A helical tyrosine lies among the nonpolar side chains of this site on a polymerase beta nucleotidyltransferase domain-containing protein from Thermoproteota. The binder is a nanobody, numbered sequentially rather than by antibody convention.

The target sequence is: MDKGIYDCFRSIASKYGLRYLVVYGSHAGGYAGPHSDYDVAVKAGRNLSLVERGLILSMLEKCAGRRVDLLVIDDWNPIAVWEALSNGDLIYYCGRECLNEYYEDLAKAIDEVADLEPLIKLFRREMHYALTRSGGKNF

The starting nanobody is: QVQLQESGGGLVQPGGSLRLSCAASGTTVSSNPMGWYRQAPGKERELVASIIPNGITNYAESVEGRFTISRDNVKNTLYLQMNSLKPEDTAMYYCRDYKTFSWGQGTQVTVSS

Here is the predicted structure of the unmutated complex.
Amino acid sequence: MDKGIYDCFRSIASKYGLRYLVVYGSHAGGYAGPHSDYDVAVKAGRNLSLVERGLILSMLEKCAGRRVDLLVIDDWNPIAVWEALSNGDLIYYCGRECLNEYYEDLAKAIDEVADLEPLIKLFRREMHYALTRSGGKNF
Amino acid sequence: QVQLQESGGGLVQPGGSLRLSCAASGTTVSSNPMGWYRQAPGKERELVASIIPNGITNYAESVEGRFTISRDNVKNTLYLQMNSLKPEDTAMYYCRDYKTFSWGQGTQVTVSS
């Protein structure tokens, strides 16, 4: 557990009025190497400007001492949101309302991904058939 | 090959208690966000309670203070303890694994005089 880094992340989340912050990927899964990037997802509950995104990212990287990949939940890519929230550690939330929002976002994301699941399976199946019939060359 | 099997439903009088179980295989209850949903006849399925791996829980307002979600990591089982049951709690209850798109088959809870 990266306790000092997580405390630093929480300070950044509070400073920028974020609603919740999740660490996911290899650091949350326990398989991070000594040089692994941090994967961080944040919910702002508002549109973050490019300047704010840059400042938040820079501060998170200063906390971690390494590269951070920042996912802004508000941009709403349901596959990315589902992966981050279902695999990550919720390390910060701004009270009961924000905790409720985290669970609502997780439920919404998996419902949307589940609606896409038949199409994802069909696409993967058609890609497999195409690669098998055409000799399987990468593009 | 995720399988979720609910049990523990039944007929109970108002004010009574039931404990629902969701036995899981092909997935690990302690590692995934998990939830209980319910669906009454003619209504949409609604979220009742959720738990994430670090133990933080959340409840619908209609059940808060009466229902408790928990898990047994050794038995790989999710639970819903339902106290002070009301006729409005009558529904089919389902468990859900948020990581694997899996639902259980459901267990009926009927609260009636």
């Amino acid at each position: 557990m990266d306790k000092g880094i997580y405390d630093c992340f929480r300070s950044i989340a509070s400073k920028y009025g974020l609603r919740y912050l999740v660490v996911y990927g290899s650091h949350a899964g326990g398989y991070a190497g000594p040089h692994s990037d941090y994967d961080v997802a944040v919910k702002a509950g508002r549109n973050l400007s490019l300047v704010e995104r840059g400042l938040i990212l820079s501060m998170l990287e200063k906390c971690a001492g390494r590269r951070v990949d920042l996912l802004v939940i508000d941009d709403w890519n349901p596959i990315a949101v589902w992966e981050a929230l279902s695999n990550g550690d919720l390390i910060y939330y701004c009270g009961r309302e924000c905790l409720n929002e985290y669970y609502e976002d997780l439920a919404k994301a998996i419902d949307e991904v589940a609606d896409l699941e038949p199409l994802i399976k069909l696409f993967r199946r058609e890609m497999h058939y195409a690669l098998t019939r055409s000799g399987g060359k990468n593009f | 090959q995720v399988q979720l099997q609910e049990s523990g439903g039944g007929l109970v009088q108002p004010g009574g208690s039931l404990r629902l179980s969701c036995a899981a295989s092909g997935t690990t209850v302690s590692s995934n966000p998990m939830g209980w949903y319910r669906q009454a006849p003619g209504k949409e399925r609604e979220l009742v309670a959720s738990i994430i791996p670090n133990g933080i829980t959340n409840y619908a307002e209609s059940v808060e203070g009466r229902f408790t979600i928990s898990r047994d990591n050794v038995k790989n089982t999710l639970y819903l303890q339902m106290n002070s049951l009301k006729p409005e709690d009558t529904a089919m209850y389902y468990c859900r694994d948020y990581k694997t798109f899996s639902w259980g088959q459901g267990t009926q809870v009927t609260v009636s005089s």

All structures and outcomes here are computed predictions, presumably reasonable guesses but not measured results. Each design is made from the best so far, its parent, and compared with it.

Per the model, I56L with R96Y probably impairs recognition severely. In the parent, binder Ile56 rests against target Tyr93 and Leu99, while binder Arg96 forms a salt bridge with target Asp111. Leucine moves a branch point and tyrosine removes a charge. Either could matter, but the variant has no reliable bound structure to inspect.

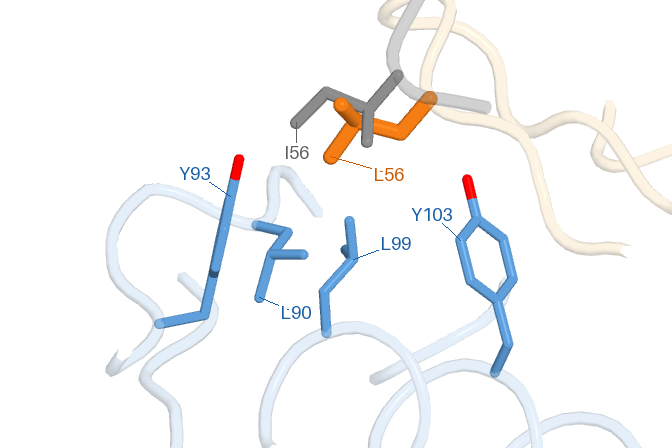
I56L is shown with the old side chain gray, the new one orange, and target Leu90, Tyr93, Leu99 and Tyr103 blue. Only one of the repeated predictions is pictured each time, with dashes for its possible hydrogen bonds; only those that persist from model to model count as bonds in the text.

Adding I52Q and K99H is expected to make binding much weaker. Binder Ile52 normally meets target Leu90, Tyr102 and Tyr103, and binder Lys99 hydrogen-bonds to target Asn87. The variant cannot be placed with confidence; glutamine may fit the patch poorly, or histidine may substitute badly for a flexible cation.

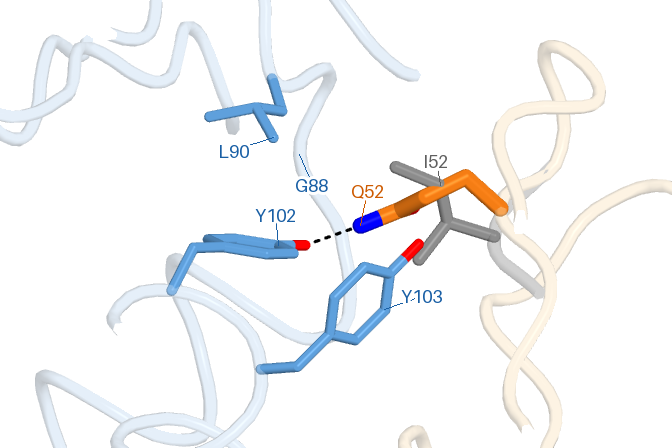
I52Q is shown beside target Leu90, Tyr102 and Tyr103.

The I56W, F101M variant is predicted to bind far less strongly. The parent's Phe101 lies against target Trp82, Ile110, Val113, Ala114 and Glu117. Methionine gives up that flat ring, while tryptophan may crowd binder position 56, although the new arrangement is uncertain.

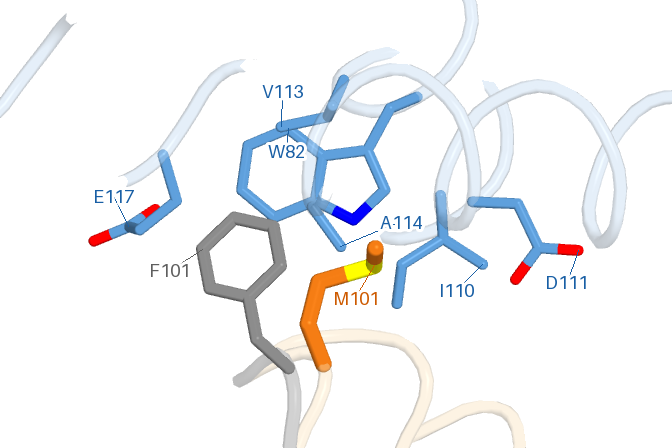
F101M, overlaid on the parent's pose, is shown with target Trp82, Ile110, Val113 and Ala114.

Per the model, P33M with Y98I probably damages recognition badly. The parent's Pro33 touches target Ser86 and Leu106, and its Tyr98 covers target Leu106 and Ile110. No dependable complex emerges, perhaps because these open-chain replacements cannot reproduce the fit of the rings.

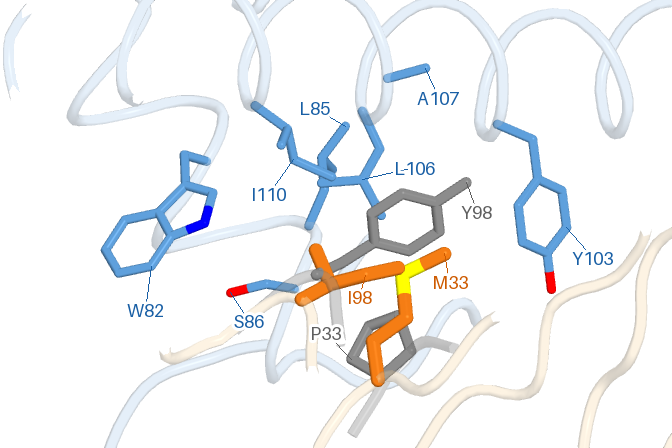
Y98I and P33M are shown near target Trp82, Ser86, Leu106 and Ile110.

Adding S50G and I52T is expected to make binding much tighter. Where binder Ser50 leaned on target Tyr103, glycine makes a backbone hydrogen bond to it. Binder Thr52 retains only target Tyr102 among isoleucine's partners. Binder Leu47, Asn54 and Ile56 gain contact with target Tyr103, Asp89 and Leu90, respectively, although binder Tyr98 leaves target Ile110. The smaller side chains may together let CDR2 settle closer. This design becomes the parent.

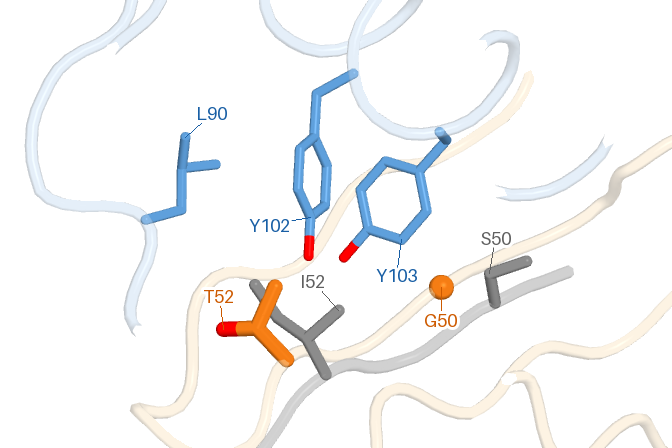
I52T and S50G are shown with target Leu90, Tyr102 and Tyr103.

The K99R, T100M variant is predicted to bind more strongly. Binder Lys99 already reaches target Ser86 and Asn87; arginine adds contact with target Trp82, a hydrogen bond to Ser86 and a salt bridge with Glu83. Its broad guanidinium group plausibly suits this polar cluster, whereas binder residue 100 only grazes target Ile110 before and after. Despite some lost CDR2 contacts, both replacements are carried forward.

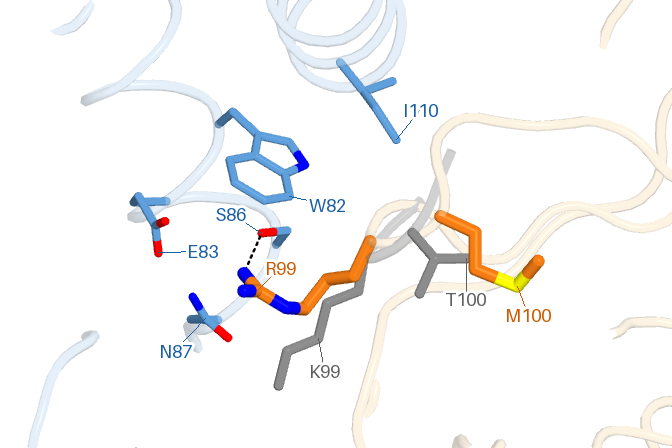
K99R and T100M are shown with target Trp82, Glu83, Ser86, Asn87 and Ile110.

Per the model, Y98I with R99K probably impairs recognition greatly. The design removes the ring lying on target Leu106 and Ala107 along with the arginine paired with target Glu83. Without a trustworthy bound structure, the two losses cannot be weighed separately.

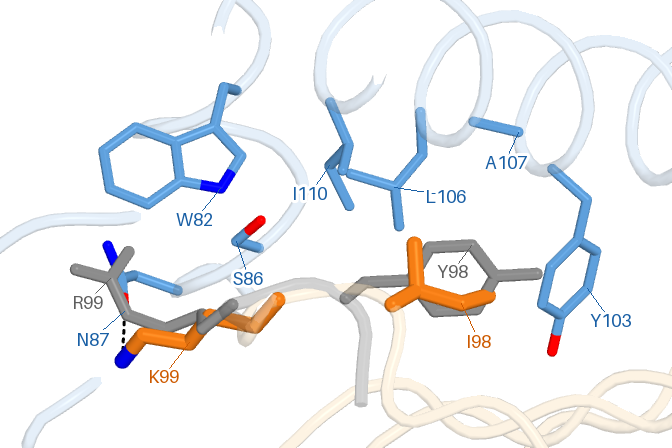
R99K and Y98I are shown near target Trp82, Asn87, Leu106 and Ala107.

Adding I56M and F101L is expected to weaken binding sharply. The parent's Ile56 fits against target Leu90, Tyr93 and Leu99, and its Phe101 against the patch around target Trp82. Both replacements remain hydrophobic, yet the binder's placement becomes uncertain, suggesting that shape also matters.

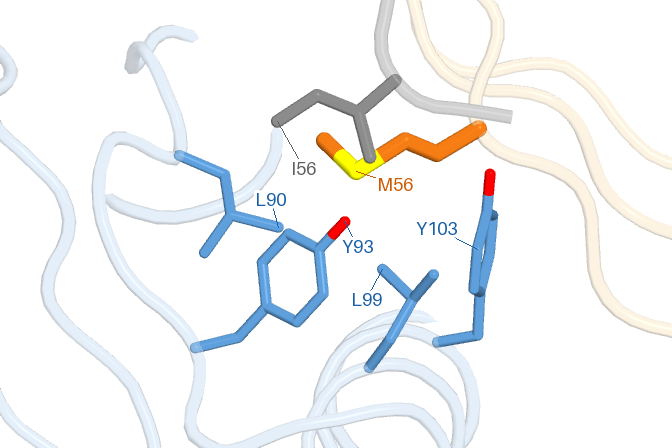
I56M is shown among target Leu90, Tyr93, Leu99 and Tyr103.

The I56D, R96K variant is predicted to bind much less strongly. Aspartate would bring a charge to the nonpolar surface that binder Ile56 covers, and lysine may reach target Asp111 less well than arginine does. Both are inferences, since the model finds no convincing placement.

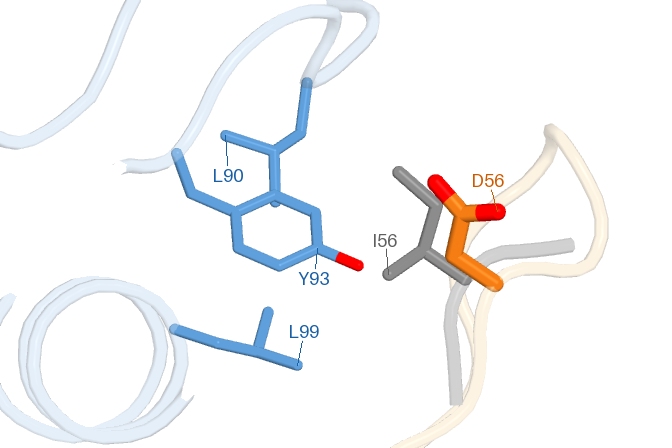
I56D, overlaid on the parent's pose, is shown with target Leu90, Tyr93 and Leu99.

Per the model, G50E with R96K probably harms recognition severely. The parent's Gly50 just brushes target Tyr103, and its Arg96 pairs with target Asp111. Glutamate could be costly to bury beside the ring, or lysine could disturb the salt bridge; the variant's contacts are unresolved.

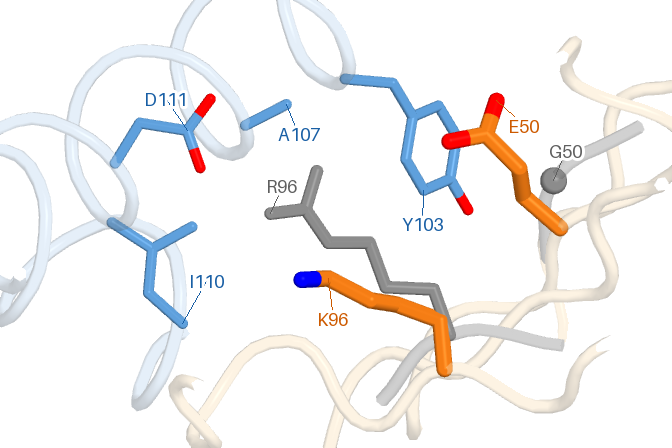
R96K and G50E are shown with target Tyr103, Ile110 and Asp111.

Adding T57M and R99M is expected to make binding far weaker. Binder residue 57 stays at the fringe, near target Leu99. Binder Met99 still lies against target Trp82 and Ser86 but loses arginine's salt bridge and hydrogen bonds, suggesting that packing alone serves this patch poorly.

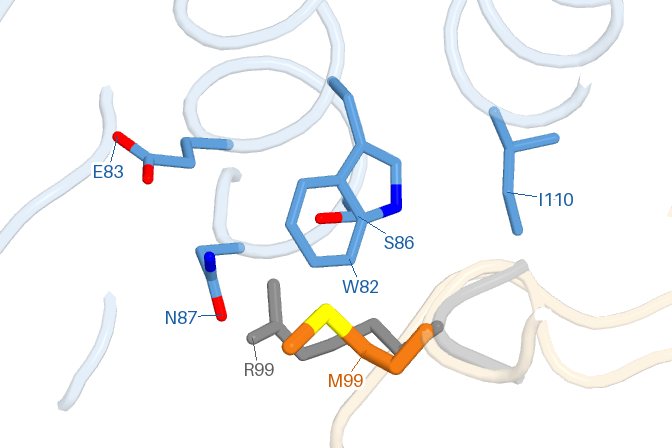
R99M is shown with target Trp82, Glu83, Ser86 and Asn87.

The G50N, F101L variant is predicted to bind about as strongly as the parent. Binder Leu101 keeps all of phenylalanine's partners, so an aromatic ring appears dispensable here. Binder Asn50 and Thr52 now press against target Tyr103, while binder Leu47 and Ile51 lose their hold on it. The exchanges may balance, and the parent is retained.

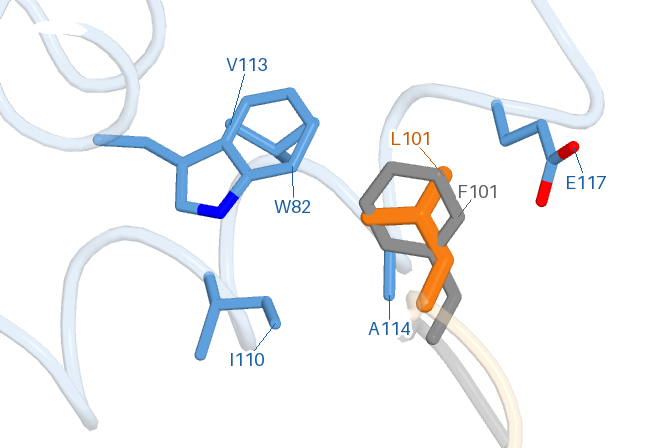
F101L is shown against target Trp82, Ile110, Val113, Ala114 and Glu117.

Per the model, S31N with N54I probably impairs recognition. Binder residue 31 loses a marginal contact with target Ser86. Isoleucine at binder position 54 cannot supply asparagine's hydrogen bond to the backbone of target Leu90. Neighboring contacts with target Tyr102 and Tyr103 also disappear, as though CDR2 has loosened.

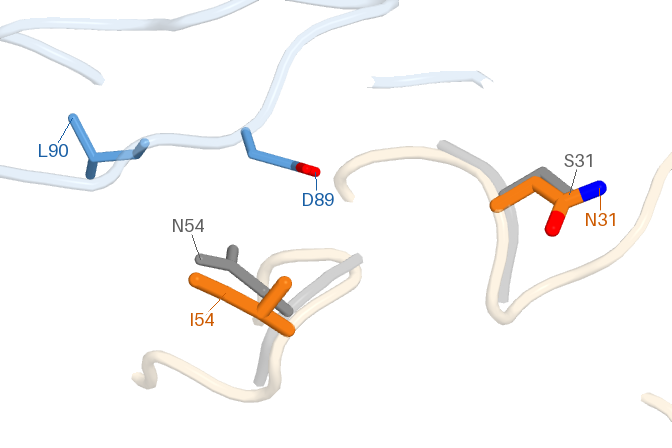
N54I and S31N are shown with target Asp89 and Leu90.

Adding I51A and I56M is expected to weaken binding greatly. Both positions keep their backbone hydrogen bonds to target Tyr103, but methionine trades target Leu99 for Ile91. This modest shift does not readily explain so large an effect.

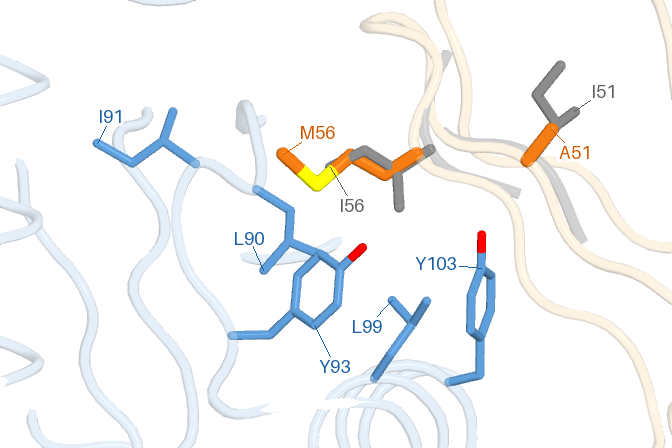
I56M and I51A are shown near target Ile91, Tyr93, Leu99 and Tyr103.

The P53R, D97S variant is predicted to bind more strongly. Binder Pro53 hardly reaches the target, whereas arginine forms a salt bridge with target Asp89 and a hydrogen bond to the backbone of target Ala28. Binder Gly50 also regains its bond to target Tyr103. Binder residue 97 remains peripheral, though removing its charge might help near an acidic surface. This design becomes the parent.

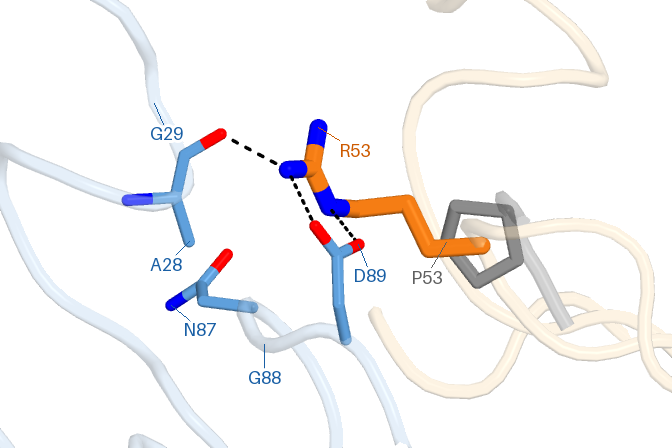
P53R is shown with target Ala28, Gly88 and Asp89.

Per the model, G50Q with S97Y probably impairs recognition severely. Glutamine rests on target Tyr103, but glycine's backbone hydrogen bond and binder Leu47's contact with that ring are gone. Binder Tyr97, like serine, only skims target Ile110. New hydrogen bonds from binder Asn32 to target Ser86 and Asn87 apparently fail to compensate.

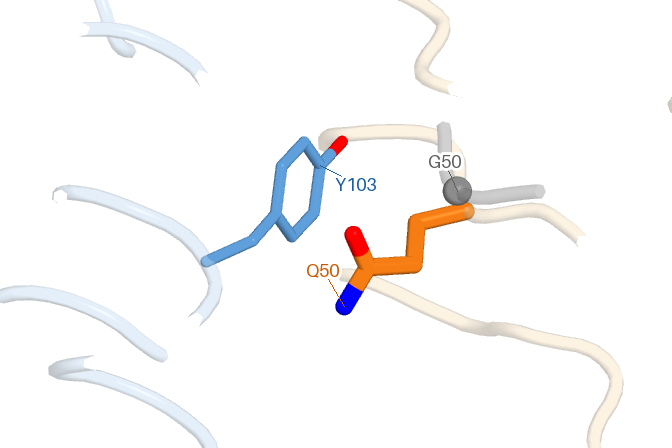
G50Q is shown beside target Tyr103.

Adding G50S and R99H is expected to make binding weaker. Serine exchanges the backbone hydrogen bond to target Tyr103 for packing. Histidine hydrogen-bonds to target Ser86 and Asn87 but, shorter and mostly neutral, lacks arginine's contacts with target Glu83 and Trp82. Either loss may outweigh binder Arg53's new contacts with target Asn87.

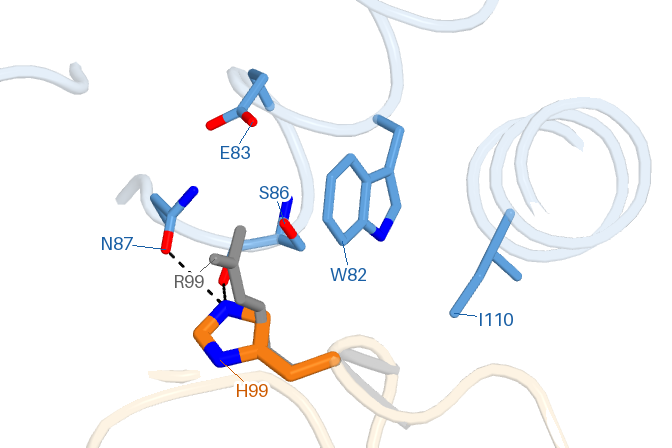
R99H is shown with target Trp82, Glu83, Ser86 and Asn87.

The best design overall combines S50G, I52T, P53R, D97S, K99R and T100M. Its interface is confidently modelled, and it is predicted to bind far better than the starting nanobody.

Its sequence is: QVQLQESGGGLVQPGGSLRLSCAASGTTVSSNPMGWYRQAPGKERELVAGITRNGITNYAESVEGRFTISRDNVKNTLYLQMNSLKPEDTAMYYCRSYRMFSWGQGTQVTVSS

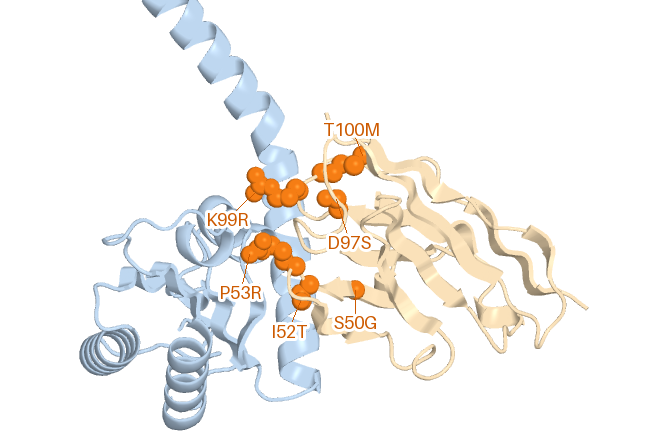
The whole complex is shown with the target pale blue, the binder pale orange and the replaced side chains as orange spheres.

The predictions favor a binder whose CDR2 backbone hydrogen-bonds to target Tyr103 at positions 50, 51, 52 and 56. Glycine at 50 with threonine at 52 suits this arrangement, supported by Asn54 against the target backbone and branched, nonpolar Ile56. The predictions also favor arginines at binder positions 53, 96 and 99, facing target Asp89, Asp111 and Glu83, respectively. Binder Pro33, Tyr98 and a hydrophobic residue at 101, phenylalanine or possibly leucine, cover the target's helices.

Because the replacements come in pairs, individual preferences remain tentative. The predictions nevertheless discourage reshaping or charging binder position 56, removing the ring at 98 or the amide at 54, and giving up arginine at 96 or 99. At position 50, glutamate, glutamine and serine all accompany weaker predicted binding, although asparagine appears tolerable.